The binder covers a largely hydrophobic surface, made of a helix and the strands and loops around it, on the HypC/HybG/HupF family hydrogenase formation chaperone of Terasakiella pusilla.

Target sequence: MCVGVPMKVVESGLFQSICEDAKGARHTIDTMLTGEQPEGTWVLTFLGAAREVLDETTAKQISDALAALEEAMTGNVQVEKYFPDLVK

The starting design, a helical minibinder of 77 residues: SHHEVRDMHRISLRFLRRYAPDYYRRFRHLSPEDLLRAAEEAAREIRGTSAKSYPIIVIIQLIVQLLRNAIEAAANQ

The predicted pose of the binder on its target:
């Protein structure tokens, strides 16, 4: 699957930042494309690099869709868990 | 089951309406099987561009997986 992953900057650096994914795992992320971002910024990461800055709402929507997709690929997804307003 | 196919078809169209309205306008009259095929094609088209639209590709990929799962489950009954 070739999609970007939202992560939150937890430690800023000039060329690299430590970013945290939705599961709490930390990654070293190349920030040359976006420039240095302050702690608390959401970035869309791909292949170890921050590709773009995301607002929190968009980051959450992408994170929830990715979690649902991972469950669906195992054959057991409860869409109402992530998107209850779309299931009614 | 066939109920699951109808449910996933409806949910998929609701995803498109909310997050990718241009695709919704193109796809809203398609059967579940035709919607799956169209979504698979759309995923390939999005990957073939230099500027990827990450929120839309994630939604399209989710729709593909939901429809595949439902259609496969119905075929196995």
């Amino acid at each position: 699957m070739c999609v970007g992953v939202p992560m939150k900057v937890v430690e800023s650096g000039l060329f690299q930042s430590i970013c945290e994914d939705a599961k709490g795992a930390r990654h070293t992320i190349d920030t040359m494309l976006t420039g240095e971002q302050p702690e608390g910024t959401w970035v869309l990461t791909f292949l170890g690099a921050a590709r773009e800055v995301l607002d929190e709402t968009t980051a959450k929507q992408i994170s929830d869709a990715l979690a649902a997709l991972e469950e669906a690929m195992t054959g057991n997804v409860q869409v109402e868990k992530y998107f209850p307003d779309l299931v009614k | 089951s066939h109920h699951e196919v109808r449910d996933m078809h409806r949910i998929s169209l609701r995803f498109l309406r909310r997050y990718a309205p241009d695709y919704y306008r193109r796809f809203r009259h398609l059967s579940p099987e035709d919607l799956l095929r169209a979504a698979e094609e759309a995923a390939r088209e999005i990957r073939g561009t230099s500027a990827k639209s990450y929120p839309i590709i994630v939604i399209i990929q989710l729709i593909v997986q939901l429809l595949r799962n439902a259609i496969e489950a119905a075929a196995n009954q």

All structures and outcomes here are predictions from a structural model, plausible but untested by experiment. Each variant is compared with the parent sequence, the best design up to that point.

Problem: What does R18D, a charge reversal in the binder's first helix, do?

Solution: It ranks worse and is dropped. Arg18 forms a salt bridge with target Asp85 and rests against target Leu86. Aspartate would probably repel Asp85, though the variant cannot be placed reliably on the target.

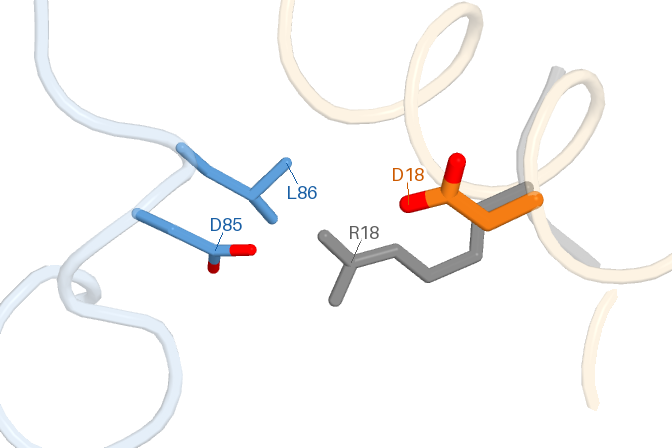
R18D is shown with the old side chain in gray, the new one in orange, and target Asp85 and Leu86 in blue. Throughout, dashed lines are the polar contacts of just the one model drawn; the text goes by what most predictions agree on, which may be fewer bonds.

Problem: How does I11Y+Y19I, in the same helix, fare?

Solution: The pair is predicted to impair binding, so the parent sequence stays. Binder Ile11 lies against target Val87, while Tyr19 only grazes target Gln61 and Phe83. The variant has no dependable modelled arrangement, and neither replacement can be blamed alone.

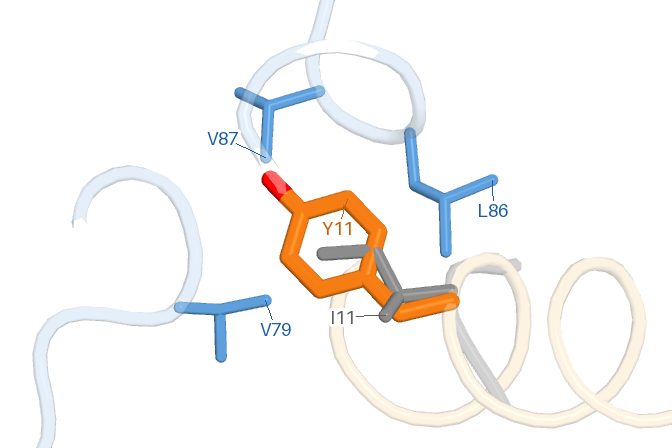
I11Y is shown with target Val79, Leu86 and Val87.

Problem: What follows from F15L+Y54F, in the first and fourth helices?

Solution: This variant ranks far better and becomes the parent sequence. The smaller Leu15 keeps target Phe83 and Leu86 but gives up Val79, which binder Met8 and Ile11 now reach. Without its hydroxyl, ring 54 moves from target Val3, Gly4 and Leu44 to target Gln61 and Ile62. Binder Gln61 also takes over from Gln65 against target Leu69. The interface seems to settle differently, and the credit cannot be divided.

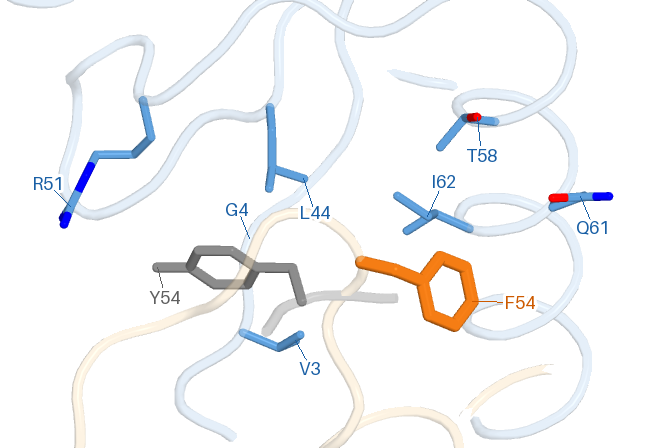
Y54F is shown with target residues including Val3, Gly4, Leu44, Gln61 and Ile62.

Problem: What does P55L do in the fourth helix?

Solution: It is predicted to improve binding greatly and is carried forward. Pro55 touches target Val3 and Ile62, whereas Leu55 lies against Gln61 and Ile62 of the target helix. Binder Ala51 gains a backbone hydrogen bond to target Glu52, although Met8 loses target Val79 and Leu62 loses target Leu69. Leucine offers a larger nonpolar surface and the backbone NH that proline lacks, which may seat this helix better.

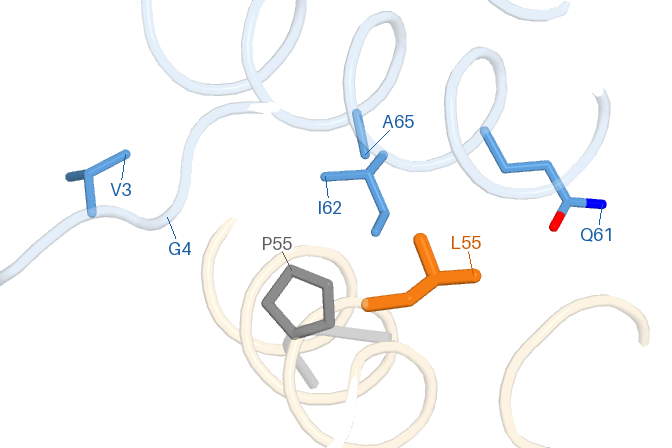
P55L is shown with target Val3, Gly4, Gln61, Ile62 and Ala65.

Problem: Where does F54Y+I57R+L62I, all in the fourth helix, rank?

Solution: It ranks about level and is not kept. In the parent sequence, Phe54 now contacts target Val3, Gly4, Leu44, Ile62 and Leu66. Tyr54 trades Val3 and Leu66 for target Phe46 and a hydrogen bond to the Gly4 backbone. Arg57 only brushes target Met1, and binder Ile62 adds target Ala65 and Leu69. New contacts need not add up to a gain.

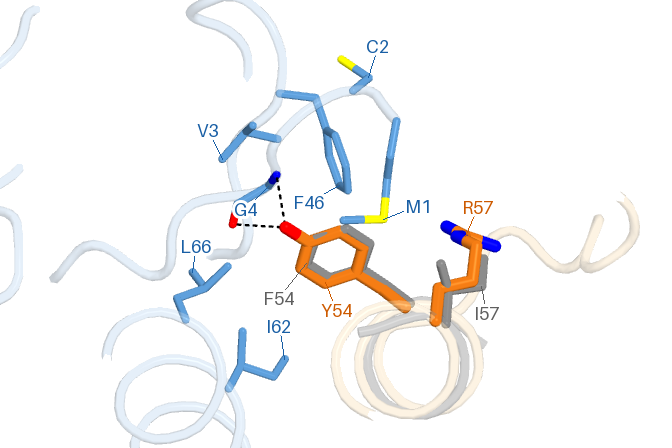
F54Y+I57R is shown with target residues including Met1, Gly4, Phe46 and Ile62.

Problem: And G48V+F54Y+I57Y, which also alters the loop before that helix?

Solution: This combination ranks better and is the new parent sequence. Tyr54 again hydrogen bonds to the backbone of target Gly4. Val48 and Tyr57 both meet target Met1, where Gly48 and Ile57 have no lasting contact. Since the previous variant also has Tyr54, covering the nonpolar methionine is a plausible contribution, but no replacement is tested alone here.

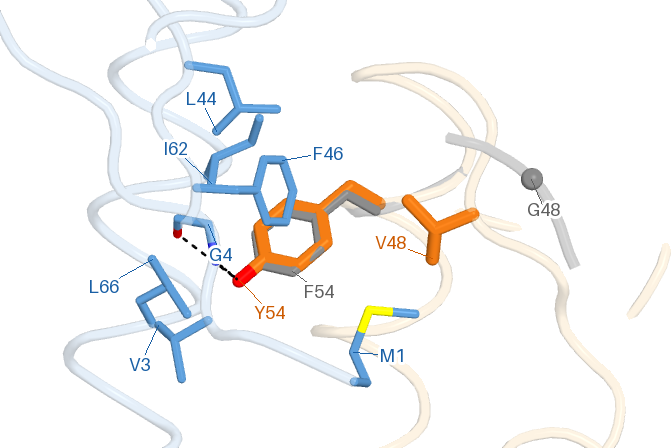
G48V+F54Y is shown with target residues including Met1, Gly4, Leu44 and Phe46.

Problem: What happens with Y57L in the fourth helix?

Solution: Predicted binding hardly changes, and Tyr57 stays. Leucine loses the contact with target Met1, so that contact appears dispensable, at least while binder Val48 is present.

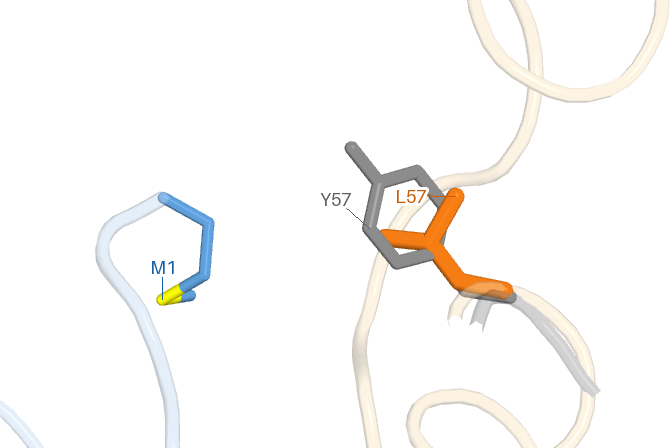
Y57L is shown with target Met1.

Problem: How does Q61A, one turn further along the binder, compare?

Solution: It ranks about the same and is set aside. Alanine touches target Leu69 as glutamine does, suggesting that the amide adds little.

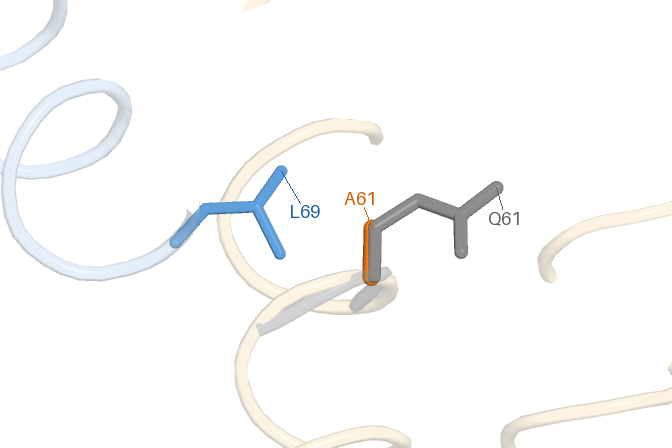
Q61A is shown with target Leu69.

Problem: What comes of V58L+Q65E, on the same helical face?

Solution: The ranking holds steady, as does the parent sequence. Leu58 meets target Ala65 and Leu66, just like valine. Binder Glu65 keeps target Met73 but loses Ala72. The extra bulk and charge seem tolerated together.

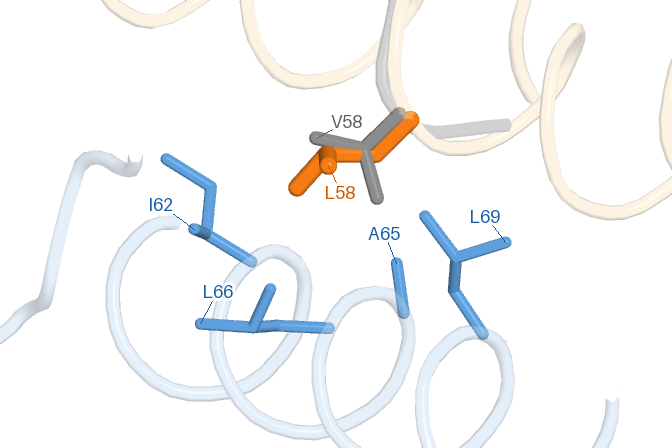
V58L is shown with target Ile62, Ala65, Leu66 and Leu69.

Problem: What if the pairing is S12G+V58L?

Solution: This too ranks level and is not adopted. Position 12, in the first helix, has no stable target contact with either residue. Leu58 keeps valine's partners, and binder Tyr54 picks up target Met1 without evident benefit.

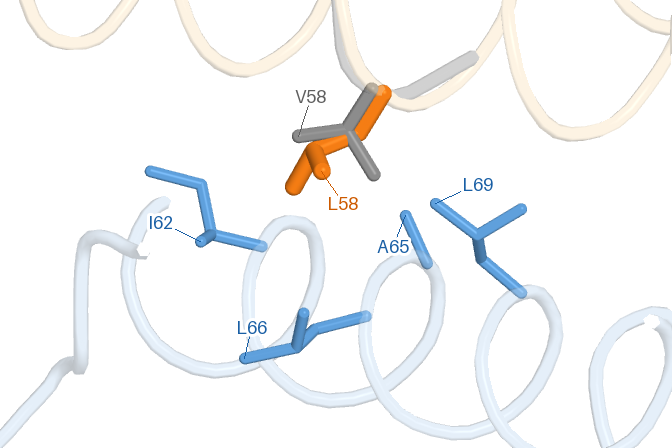
V58L appears beside target Ile62, Ala65, Leu66 and Leu69.

Problem: What do two aromatic rings in the fourth helix, A51F+Q65F, bring?

Solution: They leave predicted binding much as it is, and neither is kept. Phe51 retains the backbone hydrogen bond to target Glu52 and adds packing against that residue, Leu54 and Thr58. Phe65 reaches target Leu69 as well as Ala72 and Met73. The contacts do not explain why this extra packing earns nothing.

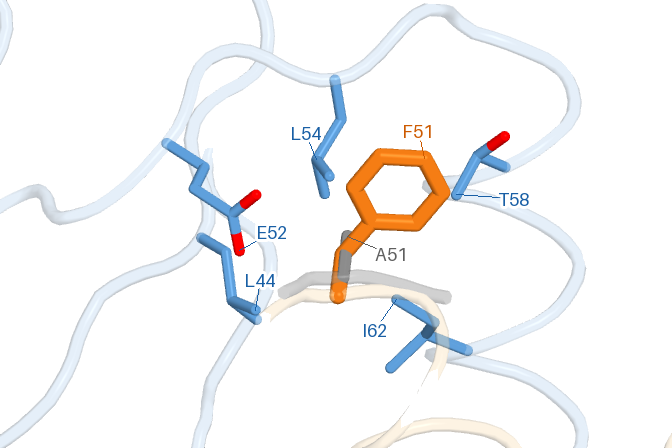
A51F is shown with target Leu44, Glu52, Leu54, Thr58 and Ile62.

Problem: Back in the first helix, how does L15M do?

Solution: It ranks alongside the parent sequence, which keeps Leu15. Methionine covers the same target Phe83 and Leu86, so either nonpolar side chain seems to fit. Binder Ile59 gains target Phe83 and Leu62 gains target Leu69, with no net effect.

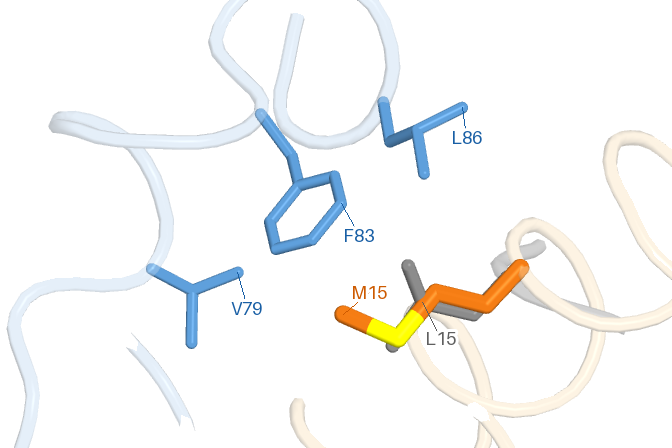
L15M is shown with target Val79, Phe83 and Leu86.

Problem: What is the effect of D7R+P32A, in the first and third helices?

Solution: The rank is essentially unchanged, and the pair is left behind. Neither original residue holds a target contact, nor does Ala32. Arg7 forms a salt bridge with target Glu80, perhaps too exposed to water to be worth much.

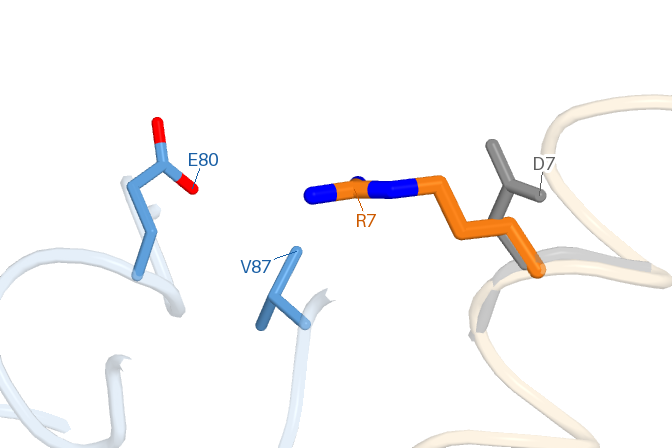
D7R is shown with target Glu80 and Val87.

Problem: How does S50G, in the loop before the fourth helix, rank?

Solution: It comes out about even, so serine remains. Both residues only skim target Glu52, suggesting that the hydroxyl matters little.

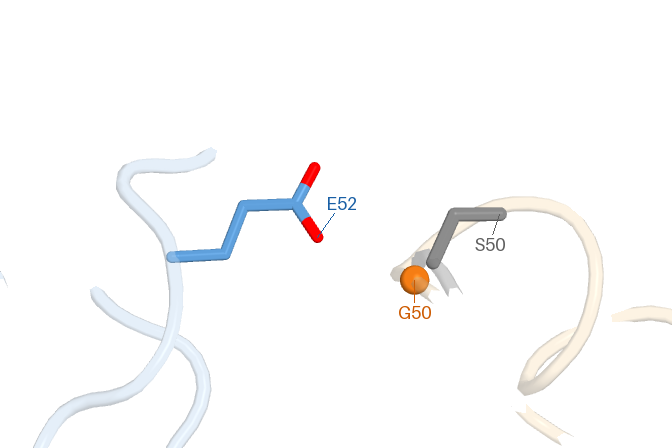
S50G is shown with target Glu52.

Problem: What about a positive charge there, S50R?

Solution: Predicted binding is again similar, and Ser50 stays. Arginine could in principle pair with target Glu52, but it scarcely makes contact.

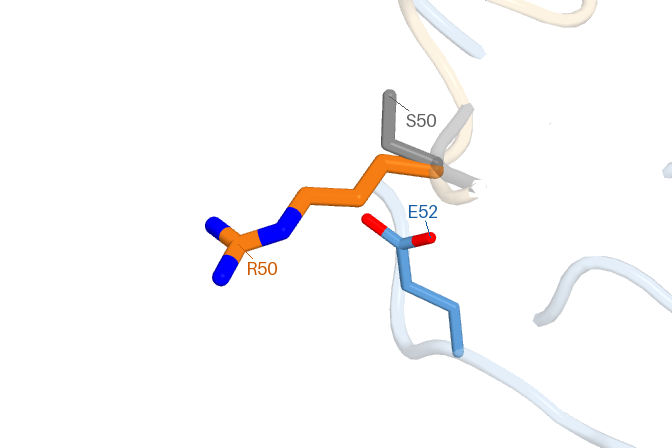
S50R is shown with target Glu52.

Problem: What does V48P do in the same loop?

Solution: It ranks about equal and is not taken up. Proline loses valine's contact with target Met1. Binder Tyr57 is still present, so one partner for the methionine may be enough.

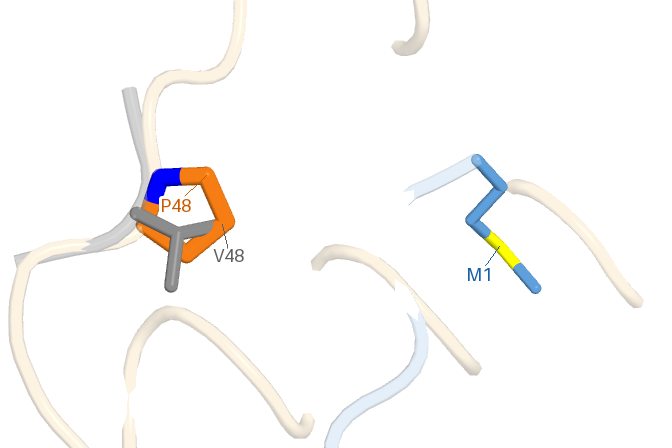
V48P is shown with target Met1.

The best design carries F15L+G48V+P55L+I57Y, with position 54 back to tyrosine. It ranks far better than the start, and its interface is predicted with confidence.

Final sequence: SHHEVRDMHRISLRLLRRYAPDYYRRFRHLSPEDLLRAAEEAAREIRVTSAKSYLIYVIIQLIVQLLRNAIEAAANQ

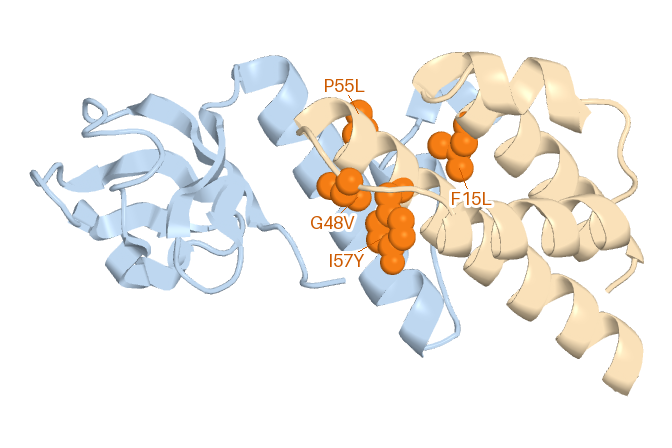
The whole final complex is shown with the target in pale blue, the binder in pale orange, and side chains that differ from the start as orange spheres.

The predictions favor a binder that presents two mostly nonpolar helical faces. In the fourth helix, leucine in place of proline at 55, against target Gln61 and Ile62, is the clearest single gain. Binder Val58, Leu62 and Leu66 continue the hydrophobic stripe, and an aromatic ring at 54 covers target Gly4, Leu44 and Ile62. Hydrogen bonds join binder Ala51, Tyr54 and Asn69 to target Glu52, Gly4 and Ala72, respectively. Val48 and Tyr57 cover target Met1, though either contact can be lost alone.

In the first helix, the predictions favor leucine or methionine at 15 against target Phe83 and Leu86, flanked by binder Ile11 and Tyr19. Arg14 bonds to the backbone of target Leu86, and Arg18 pairs with target Asp85. They disfavor aspartate at 18 and exchanging the residues at 11 and 19. Added bulk at binder positions 51, 58 and 65, or arginine at 7 or 50, brings no predicted advantage in the variants tried.